# Changes to a minibinder against a Jeotgalibacillus GerMN protein

The target was a GerMN domain-containing protein from Jeotgalibacillus, possibly a single domain of it. Its binding site was mostly helical, with hydrophobic side chains among acidic and other polar ones. All structures and binding outcomes here were predicted from models of the complex, and none was measured.

Target sequence: MSVSPERHWFEVAPQVEEVLGGMFSEYNGVTLDLDPEPTRLILNTSFSQSTQNVEESLSELIYAANQTLINLGDIPEDESYIIVVKGENEEELLRHVFNYDTGY

Starting binder, 89 residues: MSKSEILREFLKMILKALRKLGPSRSIALKVFILFLNMMKEYVEEEIKKYKGKPSKKELRKLRRKVKKEFKKKYLKRIKKAVKELKKQQ

In silico complex, binder last:
């Protein structure tokens, strides 16, 4: 039985929800955007650029999400993905690319 | 049952412990990451003790062993780590 290429995302997203919902009151949900590749894991939040210490909070949020993905997600080592943080009014506040292929 | 399912239960146990202890978000994150990595290493080392791929029955035994080890050992270490980090603030 073959496993669909997006299954590991659907399996890990609930764990990202549990971690972020447990640590960040500003966290509102996760959206998976699987097409086109690379996958975007979109973290919806109530942050804004006027939020006090927002840069530190965004860094903590992305780090928590990515550590959950790394440890629980079964994501292939060669699969690139992007974590996007959206704030109030769906404003994109930050994005990080992970497992970037550094082709030589 | 898989290694990832065992680790997901650990994640829940770590989060529950941190929620009860109530540290700041910065401390909670540091402790969460440290213990998630540590438990991943523990589970991976335990899996290596089986020849080949562990059976579903062997994974259920490992799950029980890991839950027991968490309560016996890691919960105490989480409390200690939180206390130590609070002294640095």

On the binder's first helix, L7, R8, L11, K12 and L15 faced target residues Q15, E18, V19, M23 and L72. On its second helix, R25 reached the target's F24, E26, S57 and E60, while L29, F32 and I33 covered the target's V19, M23, E60, Y63, A64 and Q67. Binder residues L36, N37 and K40 gathered around target N71.

Each round modified the current lead, meaning the best design so far, which at first was the starting binder. Changed positions always refer to the binder.

## Round 1

Binding-wise, the variant with R to N at position 8 and K to Y at position 40 was predicted to be impaired. R8 had rested against target Q15, which the shorter asparagine only grazed. Y40 lay against target N71 as the lysine had. The thinner contact with Q15 may have mattered, but the tyrosine could equally have been responsible. Neither change was kept.

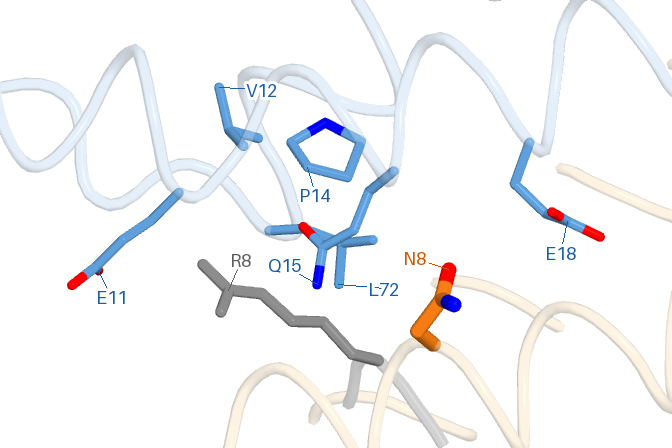
R to N at position 8, with the old side chain gray, the new one orange and target residues, including Q15 and E18, blue. Throughout, dashed lines are the polar contacts of just the one model drawn; some don't hold up in repeat predictions, and the text doesn't count them.

## Round 2

For the binder carrying R to S at position 8 and L to F at position 15, the modelled association was disfavored relative to the current lead. S8 only brushed target Q15 and E18. Position 15 kept target M23 but traded E18 for V19. The ring may have fitted less well than leucine despite its hydrophobic partners, though it was not tested alone. The lead stood.

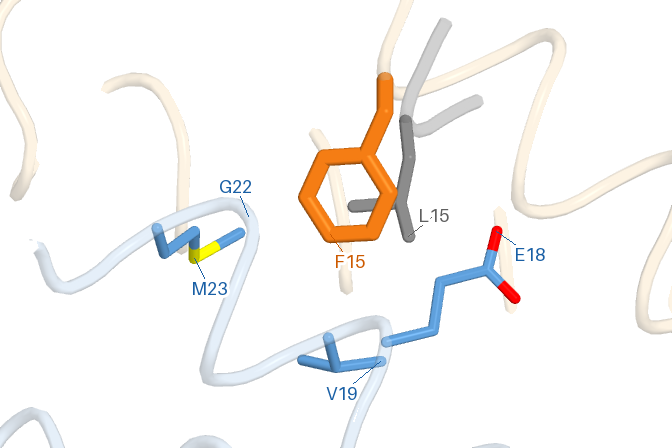
L to F at position 15, with target E18, V19, G22 and M23.

## Round 3

From what the model said, S to K at position 26 with L to D at position 36 likely diminished binding greatly. S26 had scarcely reached target E60, whereas K26 made a salt bridge with target E56. D36 stayed against target N71 and added a hydrogen bond to it. These gains did not explain the loss, although partly burying a carboxylate in place of leucine could cost more than a hydrogen bond repays. Both changes were dropped.

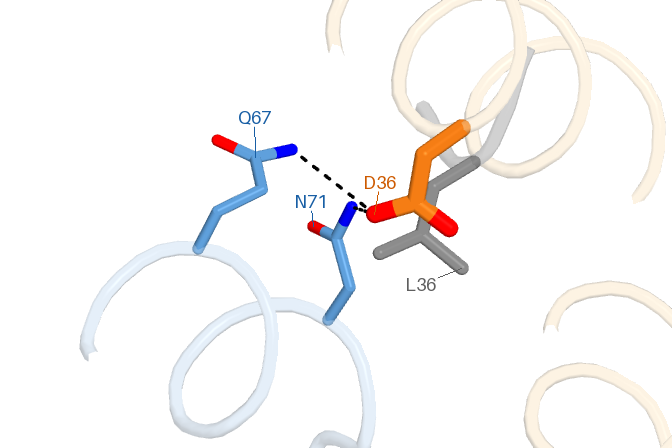
L to D at position 36, with target Q67 and N71.

## Round 4

The variant with R to S at position 8, R to S at position 25 and I to L at position 33 showed much poorer predicted binding and was set aside. It could not be placed reliably on the target. In the lead, R25 formed salt bridges with target E26 and E60, hydrogen-bonded to S57 and lay against F24. Serine could not span that network, a plausible cause, although the contacts of R8 with target Q15 and of I33 with target Y63 and Q67 were also at stake.

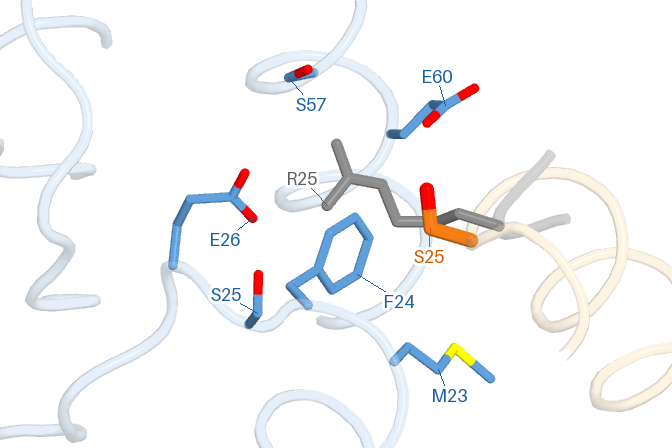
R to S at position 25, with target F24, E26, S57 and E60.

## Round 5

With L to M at position 11, R to F at position 25 and K to L at position 40, binding was predicted to be severely impaired. No dependable arrangement of the complex emerged, and the lead stayed. Phenylalanine offered bulk but no charge for target E26 and E60. The other changes might also have disturbed packing on target V19, L72 and N71.

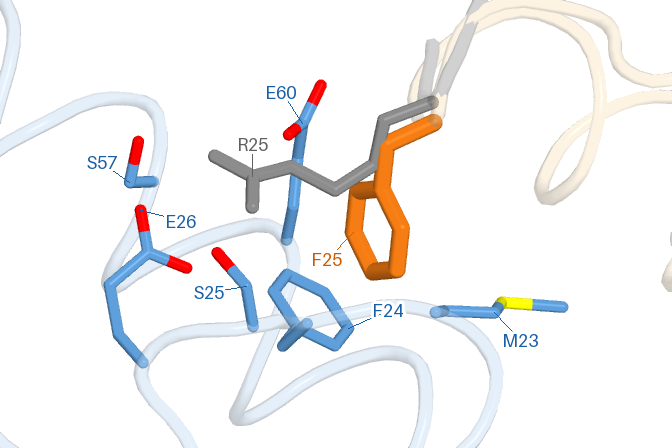
R to F at position 25, with the variant laid onto the earlier design's pose beside target F24, E26 and E60.

## Round 6

For the binder carrying L to M at position 7, R to L at position 8 and R to M at position 25, the computed association was strongly disfavored. L7 and R8 had met target L72 and Q15, but the new contacts were too uncertain to read. Methionine is long and flexible yet uncharged, so reach alone may not have sufficed at position 25. The variant was discarded.

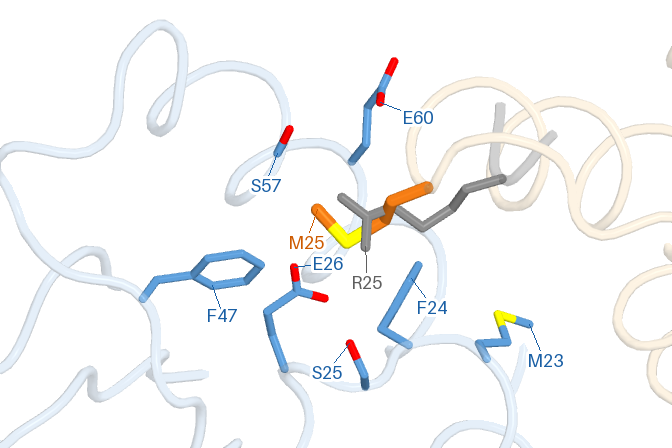
R to M at position 25, among target F24, E26, S57 and E60.

## Round 7

According to the model, L to Y at position 15, S to M at position 26 and K to L at position 40 likely weakened binding sharply. The binder found no trustworthy placement even with R25 intact. Tyrosine may have crowded the space where L15 met target E18 and M23, echoing the ring in round 2, but the changes near target E60 and N71 could have contributed. None was retained.

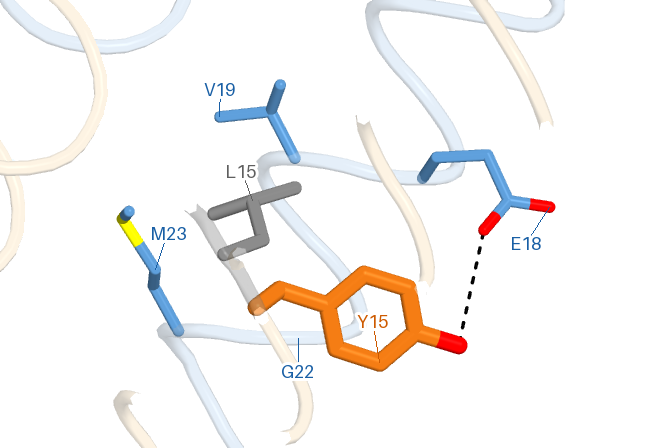
L to Y at position 15, beside target E18, V19, G22 and M23.

## Round 8

The variant with L to F at position 7, L to K at position 11 and L to F at position 18 showed poorer predicted binding. K11 kept the leucine's contacts with target V19 and L72, adding a hydrogen bond to Q15 and a salt bridge with E18. However, F7 only skimmed target L72, where L7 had packed, and binder N37 lost its hydrogen bond to target N71. Position 18, previously without a steady partner, just reached target M23. The losses apparently outweighed the gains, and the lead held.

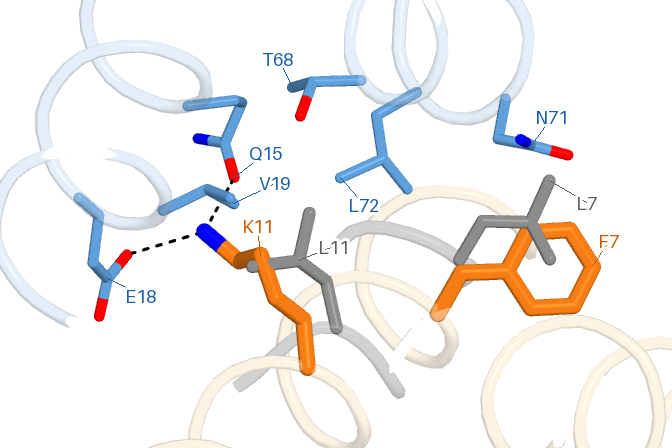
L to K at position 11 and L to F at position 7, with target Q15, E18, V19 and L72.

## Round 9

Binding-wise, the variant with L to M at position 7 and L to N at position 29 was predicted to be heavily impaired. Its position on the target was unresolved. L7 had touched target L72, and L29 had nestled against target E60, Y63 and A64. A small polar amide probably suited that second patch poorly. Neither change went forward.

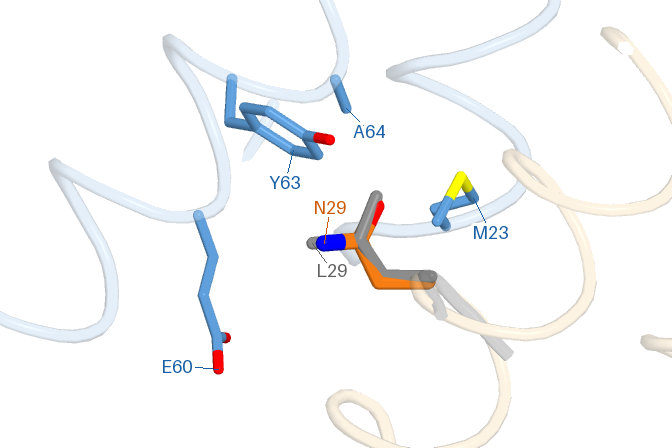
L to N at position 29, with target M23, E60, Y63 and A64.

## Round 10

For the binder carrying L to Y at position 11, R to K at position 25 and L to F at position 36, the modelled association was far less favorable than the lead's. No credible complex formed, and the changes were dropped. Lysine kept the charge but lacked arginine's broad guanidinium group, which can engage several partners at once. The new rings might also have crowded target V19, L72 and N71.

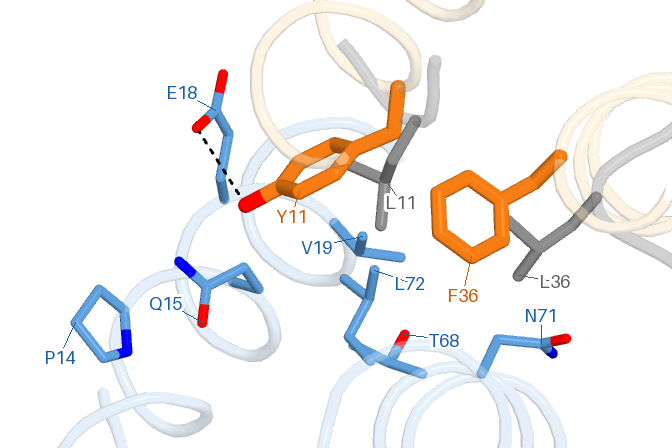
L to Y at position 11 and L to F at position 36, with target V19, N71 and L72.

## Round 11

The model indicated that R to L at position 25 with L to M at position 29 likely reduced binding by a wide margin, so the lead remained. The variant's contacts could not be assigned. Leucine had no way to replace the salt bridges to target E26 and E60, which seemed a likelier cause than exchanging one hydrophobic residue for another beside target Y63.

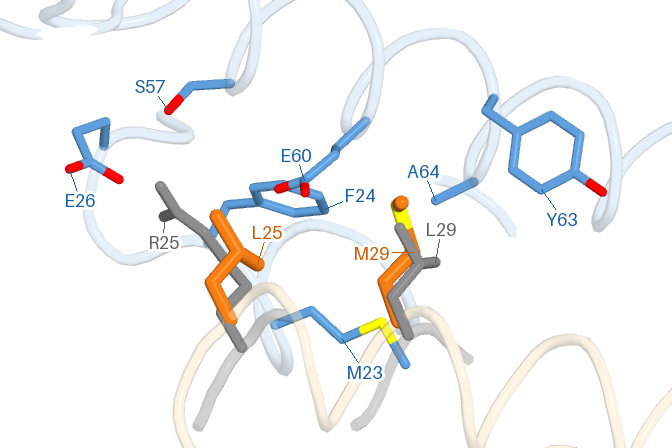
R to L at position 25 and L to M at position 29, with target F24, E26, E60 and Y63.

## Round 12

The variant with R to Q at position 8 and L to Q at position 36 showed weaker computed binding and was not kept. Q8 preserved the contact with target Q15, and Q36 remained against target N71 while gaining a hydrogen bond to it. The contacts gave no clear reason for the decline, though, as in round 3, a polar side chain may have been a poor exchange for L36.

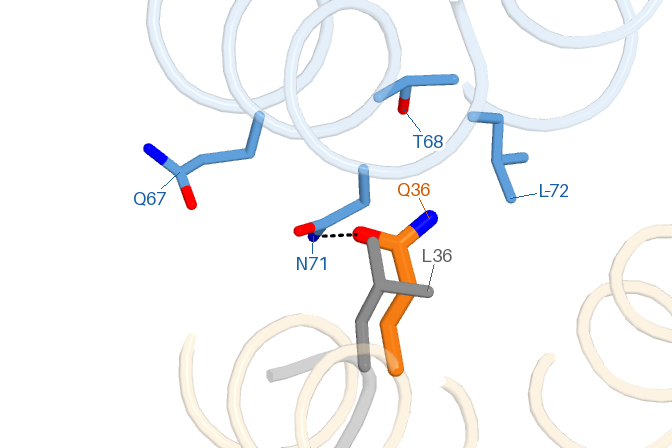
L to Q at position 36, with target Q67, T68, N71 and L72.

## Round 13

With L to M at position 7 and L to D at position 11, binding was predicted to be greatly impaired. M7 still lay against target L72. D11 gave up the leucine's packing on target V19 and L72 and put a negative charge close to target E18, making repulsion a likely explanation. The lead was unchanged.

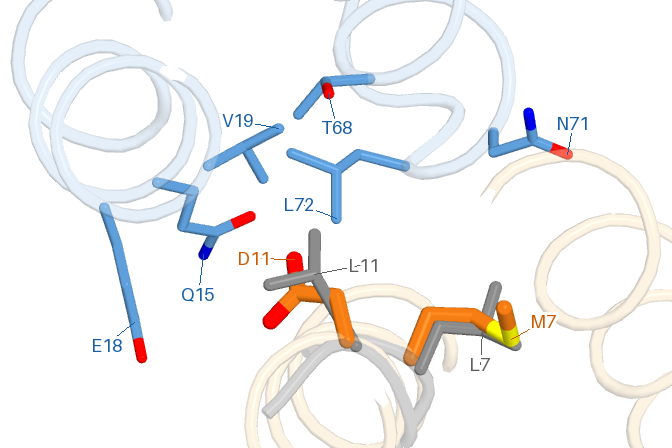
L to D at position 11 and L to M at position 7, with target E18, V19 and L72.

## Round 14

For the binder carrying R to K at position 19, R to P at position 25 and L to A at position 36, the predicted association was strongly disfavored. The model settled on no reliable placement. R19 had lacked a steady target partner, so suspicion fell on the other changes. Proline removed the arginine's network and could have distorted the second helix, while alanine offered target N71 little surface. All were discarded.

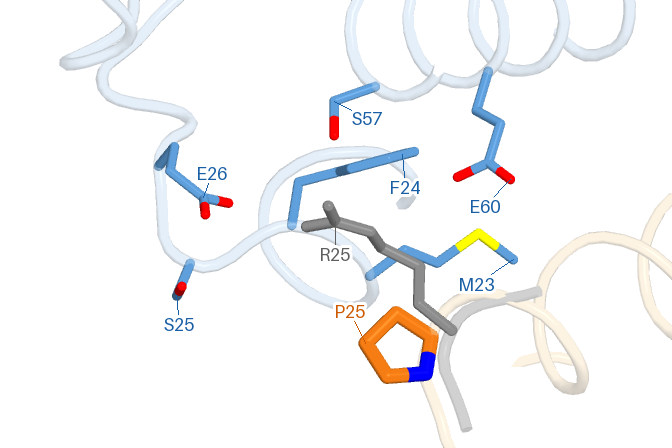
R to P at position 25, near target F24, E26, S57 and E60.

## Round 15

From what the model said, S to K at position 4 with L to I at position 29 likely enhanced binding. S4 had only grazed target L72 and D74, whereas K4 lay along D74 and formed a salt bridge with it. I29 kept target E60 and Y63 and exchanged A64 for F24. The new charge pair, the reshaped hydrophobic contact or both could have helped. This variant became the current lead.

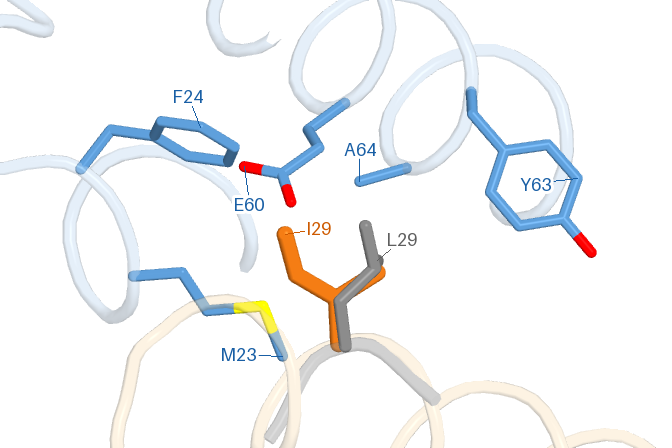
L to I at position 29, with target F24, E60, Y63 and A64.

## Round 16

The variant with R to N at position 8 and L to S at position 11 showed better predicted binding than the current lead. N8 kept the contact with target Q15 but lost a hydrogen bond that R8 had made to the backbone of target E11. L11 had packed against target Q15, E18, V19 and L72, while S11 only brushed Q15 and L72. Elsewhere, binder I29 gained target M23 and binder L7 lost target L72.

These contacts, mostly losses, did not explain the gain, though a smaller residue may have let the helices settle differently. The same change at position 8 had been part of the weaker variant in round 1, so its companions probably mattered. Both changes were carried forward.

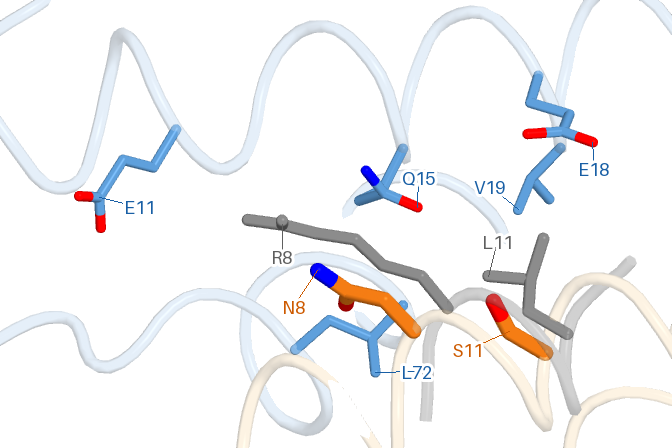
L to S at position 11 and R to N at position 8, with target E11, Q15, E18, V19 and L72.

## Round 17

Binding-wise, the variant with A to M at position 28, F to Y at position 32 and K to H at position 73 was predicted to be improved. A28 had hardly reached target M23, but M28 packed against it, while binder I29 gave up that contact. Y32 covered target V19 and M23 as F32 had. Position 73, on the third helix, had no steady target contact before or after. Better coverage of M23 was a plausible cause, though no change was isolated. All three were kept.

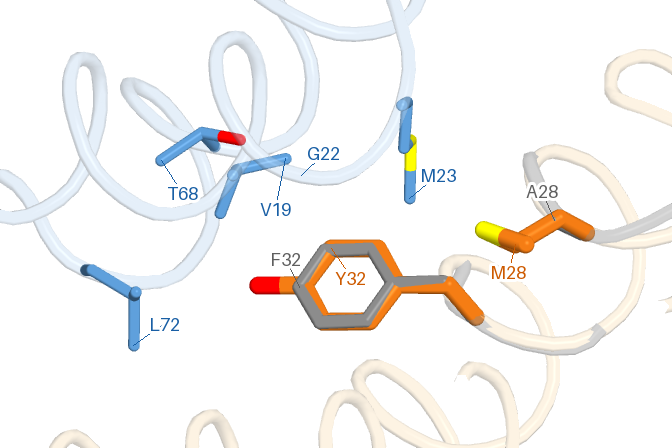
F to Y at position 32 and A to M at position 28, with target V19, G22 and M23.

## The final design

The round 17 variant was the best overall, with far better predicted binding than the start and a confidently modelled interface. It carried K4, N8, S11, M28, I29, Y32 and H73.

Final sequence: MSKKEILNEFSKMILKALRKLGPSRSIMIKVYILFLNMMKEYVEEEIKKYKGKPSKKELRKLRRKVKKEFKKHYLKRIKKAVKELKKQQ

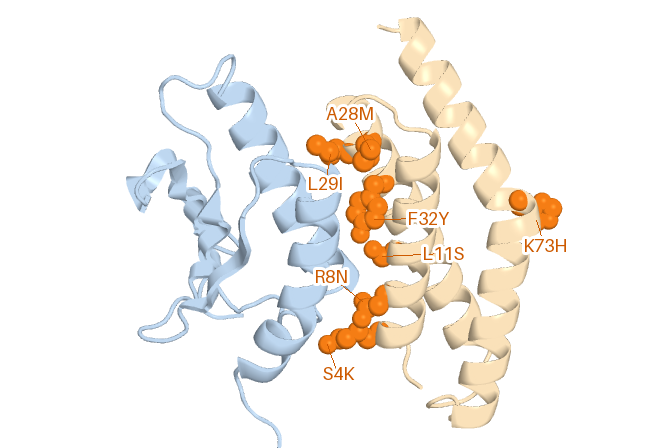
The whole final complex, with the target pale blue, the binder pale orange and side chains that differ from the start as orange spheres.

## What the target wants from a binder

The predictions favored arginine at binder position 25, engaging target F24, E26, S57 and E60. Every variant that replaced it, even with lysine, fared far worse, although each carried other changes. Along the same helix they favored hydrophobic or aromatic side chains: M28 on target M23, I29 on F24 and Y63, Y32 on V19 and M23, I33 on Y63 and Q67, and L36 on N71 and L72. Binder N37 and K40 added hydrogen bonds to target N71 and the backbone of I70, respectively.

On the first helix, the favored design paired binder K4 with target E11 and D74, and binder K12 with target E18, while L15 lay on target E18 and V19. Small, neutral polar residues were accepted together at positions 8 and 11.

Besides losing R25, the features that the predictions argued against, always in combination with other changes, were an acid at position 11 beside target E18, aromatic rings at position 15, asparagine at position 29 and polar replacements for L36. An extra hydrogen bond or salt bridge did not by itself signal better predicted binding.